# Fitting a nanobody to the helix and strands of a DUF503 protein

A protein surface that mixes charged and nonpolar side chains poses two problems at once. A binder gains by covering the nonpolar groups, but every polar group it buries loses water and needs a new partner. The site considered here, where a helix lies beside β-strands in a DUF503 domain-containing protein from the Terrabacteria group, is such a surface. The binder is a 124-residue nanobody with three binding loops, CDR1, CDR2 and CDR3.

Target sequence: MAAVIAACRLVLHLPESQSLKDKRQVLRSLQSRLTDAYSVSVAETGSQDKWQSAELLVAYASSDSRHADEVLAKVIAFVESYHLPVELLDAETELIHAF

Starting nanobody: QVQLQESGGGLVQAGGSLRLSCAASEHIVIPLIVGWFRQAPGKEREFVAAIRLIKSKLYYADSVKGRFTISRDNAKRTQYLQMSSLKPEDTAVYYCAAGRRASVDFTEENVDYWGQGTQVTVSS

Predicted structure:
């Protein structure tokens, strides 16, 4: 087993956000729920100046690619079901074999 | 290269049925769209069916609508193509395909992972 990183980029729409402050509050809540439930790392990586758009990078490090894959699948499913304050518009996945 | 593996191809009489399966290698990233293409002798590879896993949307080529059904078992990371009312024109090598981007059209150019192909032959 090699070291792996499972990653996805999520493109989000926040239809009810009326400011960058509103967006940050929604993203902070989403990020907290993801990290608490799935032990993933989450960072905002695009659309930082937009009120109603965000791009998040989610990453999970593992020594087991199947497990990492399963964690990422759960993250994507959770974000898709999160509806109302956040809509998932797009996703792209990657599995990186480190070292 | 991460690989997909097809099974279930074979020889079948016209009007018959076959079920194709495709399993992902242990090392494949989670695909966000999965599907099937086919290539008949002397023809270009063509789209057959796909599932977008975000919102679970299904797509079929016009030539197979009503006869073929695509499905997926997410727990097993396996997709299936149930083929019914088969015609000689369905004779082709069938390829499992997967993509890791959700927003692109599922065309040959946008496929990230291909299977090796499985032969389906429909006799008169």

Residues are numbered sequentially along each chain, not by an antibody scheme. All structures and binding outcomes here are predicted by computation, and none is measured. Each mutant is made from the running best and compared with it. The first running best is the starting nanobody, which the prediction cannot place on the target with confidence.

## The beginning of CDR1

E26D shortens an acidic CDR1 side chain that has no assignable contacts. The variant shows about the same predicted binding and is not kept. In its model, binder D26 forms a salt bridge with target R66, packs against it, and hydrogen-bonds through its backbone to target S65. The charges are complementary, but this pairing apparently adds little by itself.

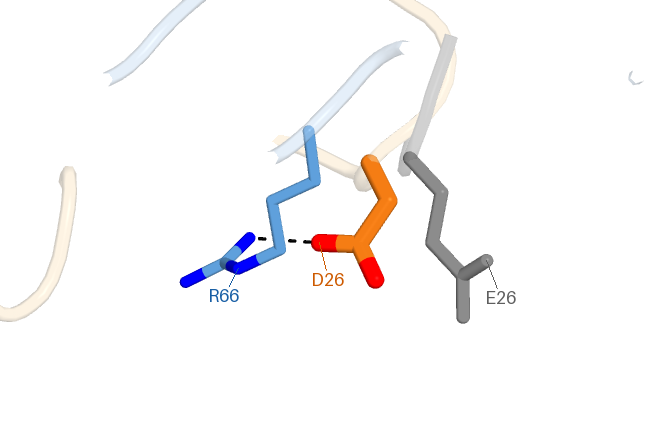
E26D beside target R66, with the old side chain in gray, the new one in orange and target residues in blue. Throughout, dashed lines are the polar contacts of just the one model drawn; the text goes by what most predictions agree on, which may be fewer bonds.

I28W puts a large aromatic ring in place of an isoleucine, again with no known partner. The computed verdict is neutral, and I28 stays. The tryptophan only grazes target S65, D69 and L95, so it probably buries too little surface to matter.

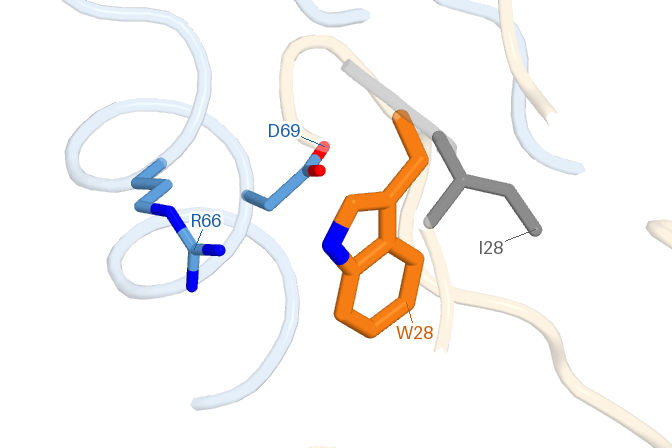
I28W with target R66 and D69.

## The three loops and the target face

S103E adds a negative charge to CDR3, at a serine whose contacts are undefined. With this mutation, predicted binding goes down, and the mutant is dropped. Neither version has a reliable placement, so no particular contact accounts for the loss.

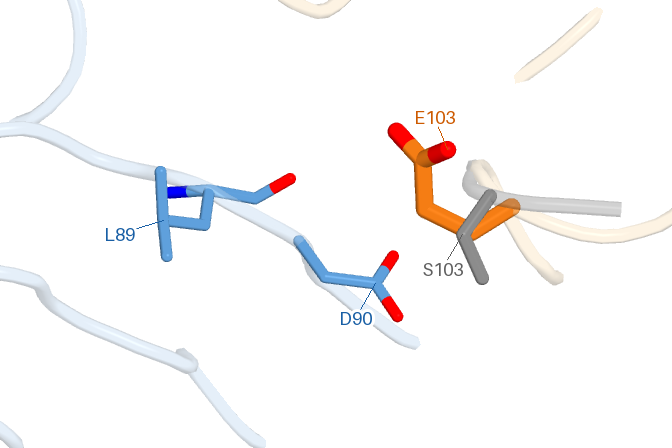
S103E with target L89 and D90.

I30L/L32S/L53I swaps branched side chains in CDR1 and CDR2 and makes binder position 32 small and polar. None of the old residues has an established contact. The combination seems to diminish modelled affinity and is set aside. The nanobody still finds no convincing position, and the three effects cannot be separated.

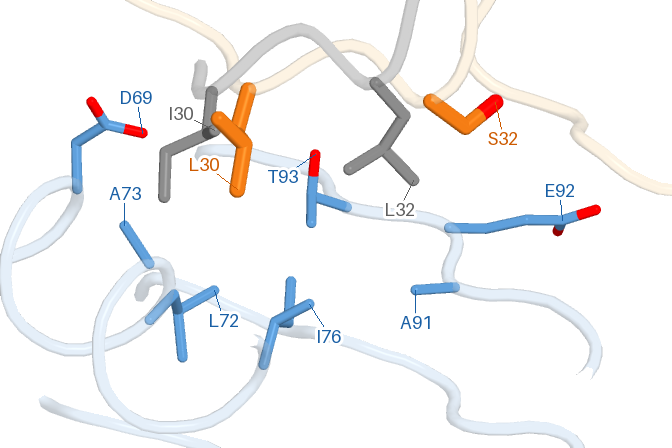
I30L and L32S with target D69, L72, A73, I76 and A91 to T93.

I30M/I54N/R100T changes one residue in each loop, again without known contacts to lose. The variant shows poorer predicted binding, so the starting nanobody remains the running best. A hydrophobic group in CDR2 and a positive charge in CDR3 are both gone, but there is no dependable complex to show whether either matters.

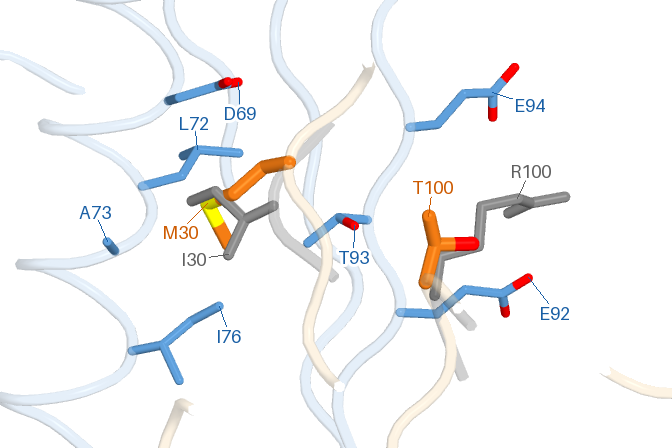
I30M and R100T with target D69, L72, A73, I76 and E92 to E94.

V29L/I30L/D105P places two leucines in CDR1 and a proline in CDR3, replacing residues with no defined partners. The computed verdict is a gain, and this mutant becomes the running best. Binder L29 packs against target D69 on the helix and T93, E94 and L95 on the strand. Binder L30 rests on target A73, while its backbone hydrogen-bonds to target D69 and T93. P105 makes no lasting contact, although it might stiffen its loop. The longer reach of L29 plausibly helps CDR1 span helix and strand, but this mutant alone cannot assign the credit.

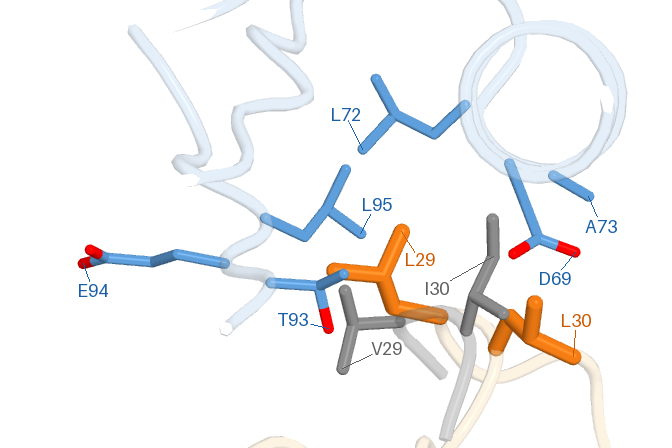
V29L and I30L with target D69, L72, A73 and T93 to L95.

## The target helix and the neighboring strand

L30R/I33A/I54M alters the leucine that contacts target D69, A73 and T93, an isoleucine with no steady contact, and the CDR2 isoleucine that lies against target L88, D90 and A91. Predicted binding goes up, and all three mutations are carried forward.

Binder R30 loses the backbone hydrogen bond to target T93 but retains the one to D69. It packs on target D69 and A73 and adds a salt bridge to D69. Binder M54 lies against target E80 and L88, and A33 makes no steady contact. Elsewhere, binder E26 pairs with target R66 as binder H27 leaves it, the backbone of binder S103 bonds to target D90, and binder R52 loses its bond to the target L89 backbone. An arginine beside an aspartate is an attractive explanation, though several things have changed together.

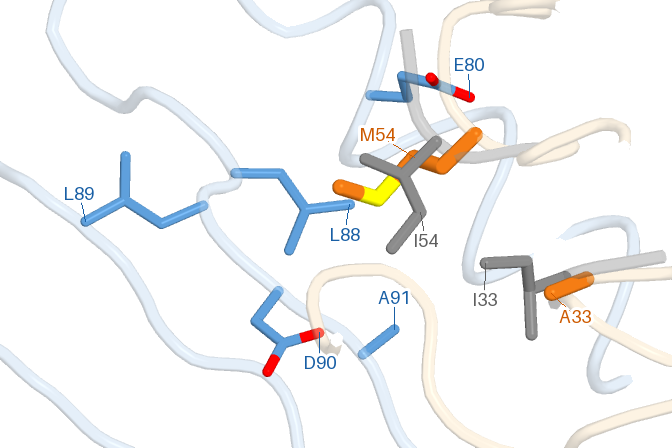
I54M and I33A with target E80 and L88 to A91.

## CDR1 between helix and strand

L29F enlarges the binder leucine that now touches target A6, D69, T93, E94 and L95. The mutation seems to diminish modelled affinity greatly and is rejected. The nanobody can no longer be placed with confidence. Phenylalanine is also hydrophobic, so the likely difficulty is shape: a broad, rigid ring may not fit where leucine does.

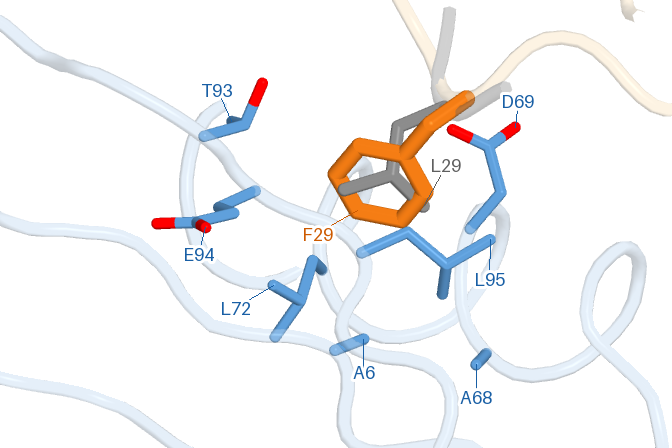
L29F with target A6, A68, D69, L72 and T93 to L95.

H27A/L32Y/R100W replaces three binder residues. H27 brushes target L95 and H97, and L32 packs on target A91 and T93. R100 lies against target T93 and bonds to its backbone through both main chain and side chain. The variant shows far poorer predicted binding, has no defined binding position, and is discarded. Two larger aromatic groups may crowd the strand, and tryptophan is unlikely to reproduce the arginine's side-chain bond, but no single mutation can be blamed.

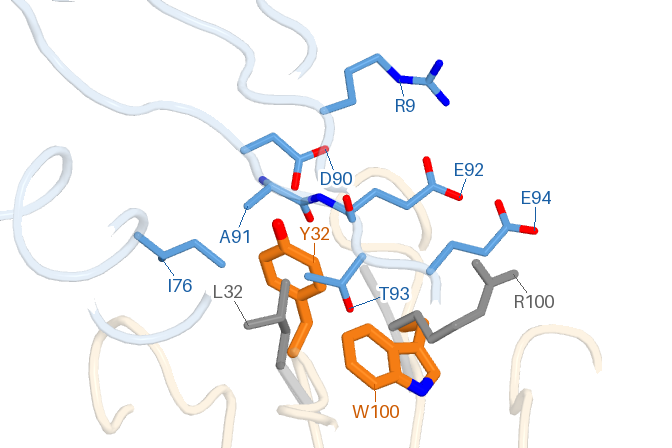
R100W and L32Y, laid onto the earlier design's pose, with target R9, I76 and D90 to E94.

L29A/R100D/S103Y trims the leucine between helix and strand and reverses the charge of the arginine at target T93. It also enlarges the serine that packs on and hydrogen-bonds to target D90. The computed verdict is a large loss, and the running best is unchanged. No reliable complex remains. Each mutation is suspect: alanine would leave a gap, aspartate would approach an acidic strand, and tyrosine needs much more room than serine.

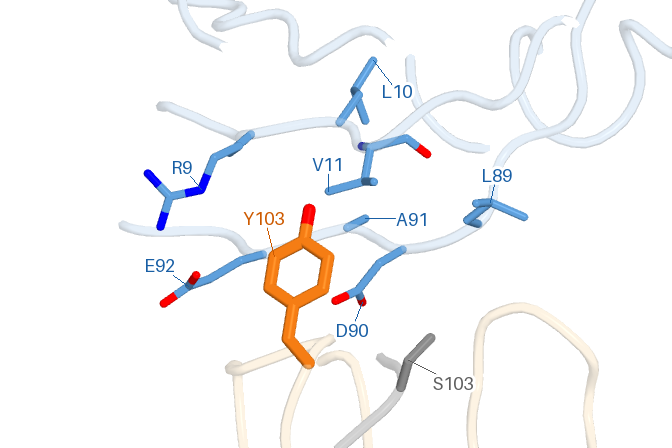
S103Y, laid onto the earlier design's pose, with target R9 to V11 and L89 to E92.

L29V restores the original valine in place of the leucine that contacts target A6, D69 and T93 to L95. Predicted binding falls steeply, the model loses its confident placement, and L29 is retained. Valine is one carbon shorter and branches next to the backbone, so it probably cannot reach the same surfaces. Taken with L29F, this single mutation suggests that the site selects for size and shape as well as hydrophobicity.

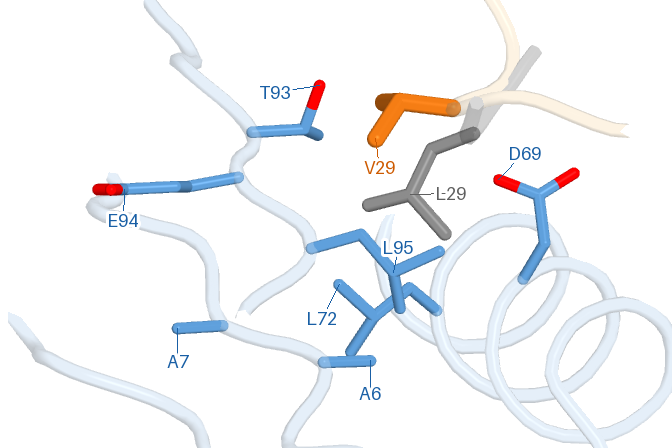
L29V with target A6, A7, D69, L72 and T93 to L95.

L29E/L32H/K55L puts a charge at that same leucine and a polar ring at the leucine touching target A91 and T93. It also replaces the CDR2 lysine whose backbone bonds to target E80. The combination seems to weaken modelled affinity severely and is not adopted. Again the nanobody has no settled position. Burying a glutamate near target D69 and E94 should be costly, although the other two mutations may contribute.

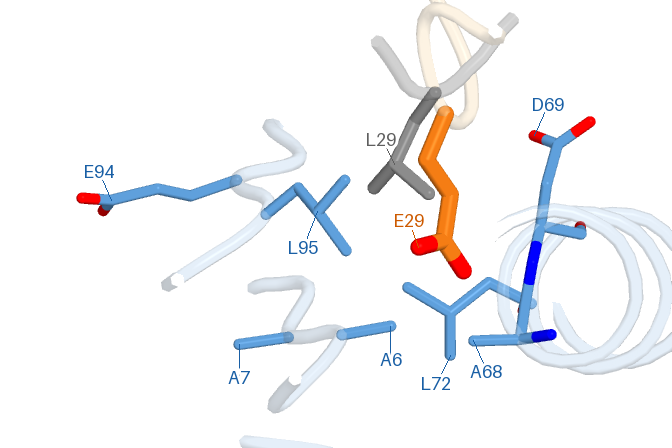
L29E, laid onto the earlier design's pose, with target A6, A7, A68, D69, L72, E94 and L95.

## CDR3 along the target strand

S103N exchanges a hydroxyl for an amide at the binder serine that packs on target D90 and bonds to it through both backbone and side chain. The variant shows much better predicted binding and becomes the running best.

Binder N103 keeps the packing and the backbone bond to target D90, while its side chain now bonds to the backbone of target L89. Binder L32 gains contact with target I76, and binder A102 with target A91. Binder R101 also comes close to target R9, a potentially repulsive pairing that is evidently tolerated. The neutral amide seems to have the reach to engage the strand backbone, without the charge of glutamate or the bulk of tyrosine.

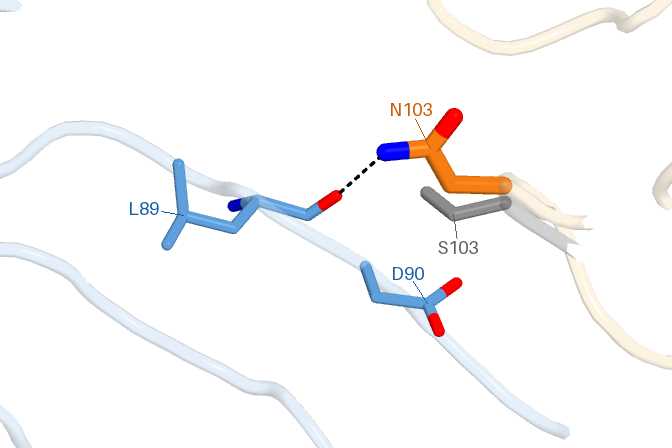
S103N with target L89 and D90.

## CDR1 at the helix and CDR2 at the strand

R30L/L53S/M54I replaces the binder arginine that pairs with target D69 and packs on A73, and a leucine with no steady contact. It also changes the methionine now spread across target E80, L88, L89 and D90. The computed verdict is a loss, and the mutations are not kept. Binder L30 retains only a backbone bond to target D69, I54 covers just target L88 and D90, and S53 skims target E80. Binder L32 gains target E92, but binder L29 loses target A6. The missing salt bridge and reduced packing could both contribute.

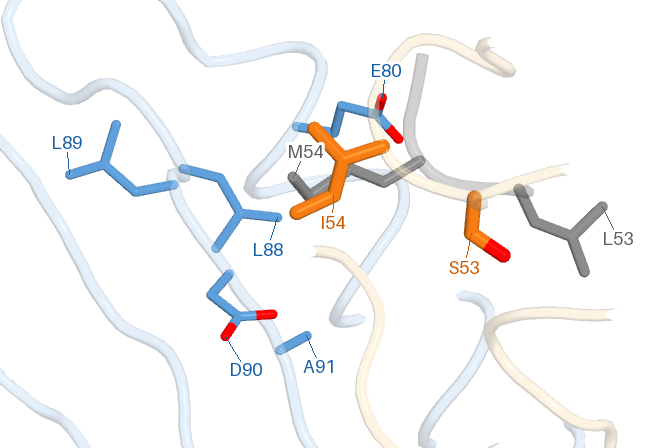
M54I and L53S with target E80 and L88 to A91.

R30L/M54I/G99A makes the same replacements at those arginine and methionine contacts, and adds a methyl group to a CDR3 glycine that has no steady partner. Predicted binding drops sharply, so this mutant is also left behind. This time no trustworthy complex forms. Alanine might restrict a backbone shape that glycine allows, but G99A is not tested alone.

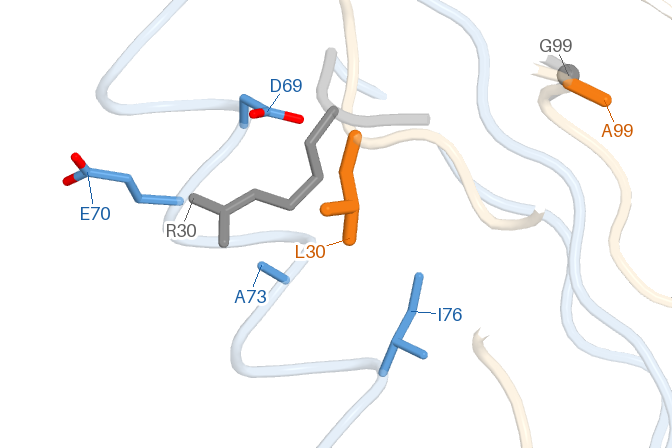
R30L and G99A with target D69, E70, A73 and I76.

R30K/L32A/K55I keeps a positive charge opposite target D69, shrinks the leucine that touches target I76, A91 and T93, and replaces the lysine whose backbone bonds to target E80. The set seems to reduce modelled affinity greatly and is rejected, with no clear placement to inspect. Lost packing at binder position 32 could be enough, so whether lysine can stand in for R30 remains open.

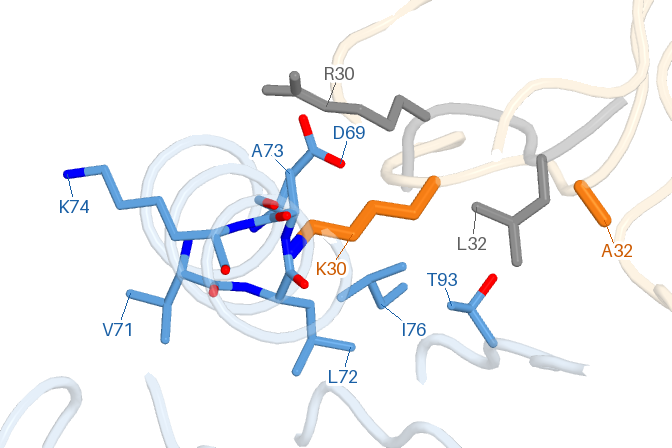
R30K and L32A, laid onto the earlier design's pose, with target D69, V71 to K74, I76 and T93.

R30L alone removes the binder arginine that packs on target D69 and A73 and forms the salt bridge to D69. The variant shows far poorer predicted binding, and R30 stays. Binder L30 still touches target A73 and makes backbone bonds to target D69 and T93, but the salt bridge is gone. Binder E26 also loses target R66, and binder M54 loses target L89. The arginine therefore appears to help seat more than its own side chain. The contacts do not explain why this loss is larger than that of R30L/L53S/M54I.

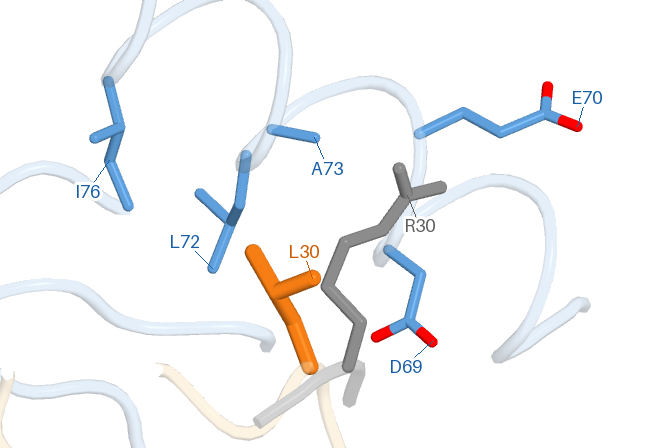
R30L with target D69, E70, L72, A73 and I76.

## The whole interface

The best design overall is the mutant obtained with S103N. It differs from the starting nanobody by V29L/I30R/I33A/I54M/S103N/D105P and is predicted to bind far better, although its modelled interface is only moderately confident.

Final nanobody: QVQLQESGGGLVQAGGSLRLSCAASEHILRPLAVGWFRQAPGKEREFVAAIRLMKSKLYYADSVKGRFTISRDNAKRTQYLQMSSLKPEDTAVYYCAAGRRANVPFTEENVDYWGQGTQVTVSS

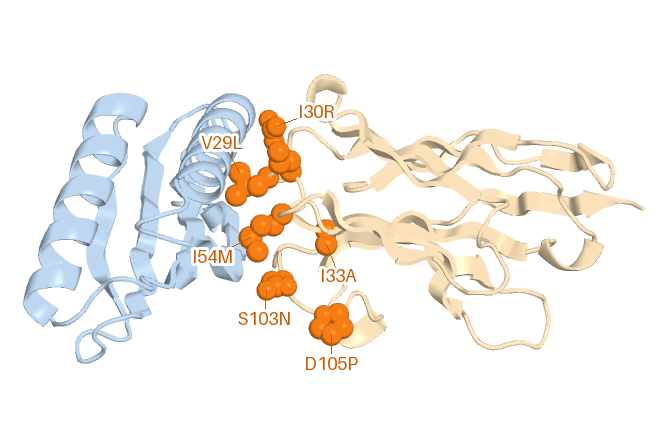
The whole final complex, with the target in pale blue, the binder in pale orange and the side chains that differ from the start as orange spheres.

The predictions favor a binder that engages helix and strand together, and single mutations support three positions most clearly. Binder position 29 favors leucine, packed among target A6, D69 and T93 to L95. Position 30 favors arginine, paired with target D69, which also forms a salt bridge with binder framework residue R77. Position 103 favors asparagine, whose neutral amide reaches the target L89 backbone.

Other preferences are less certain, because they rest on modelled contacts or combined mutations. Binder L32 and M54 supply nonpolar packing near target I76 and L88, while binder E26 and R101 complement the charges of target R66 and D90. Binder R100 and A102 make backbone-to-backbone hydrogen bonds with target T93 and A91, and the binder K55 backbone bonds to target E80.

The predictions argue against a shorter or aromatic residue at binder position 29, against trading the charge of R30 for leucine, and against glutamate at position 103. More tentatively, they discourage acidic or bulky aromatic replacements along the target strand, where the favored design relies on close packing and hydrogen bonds to the backbone.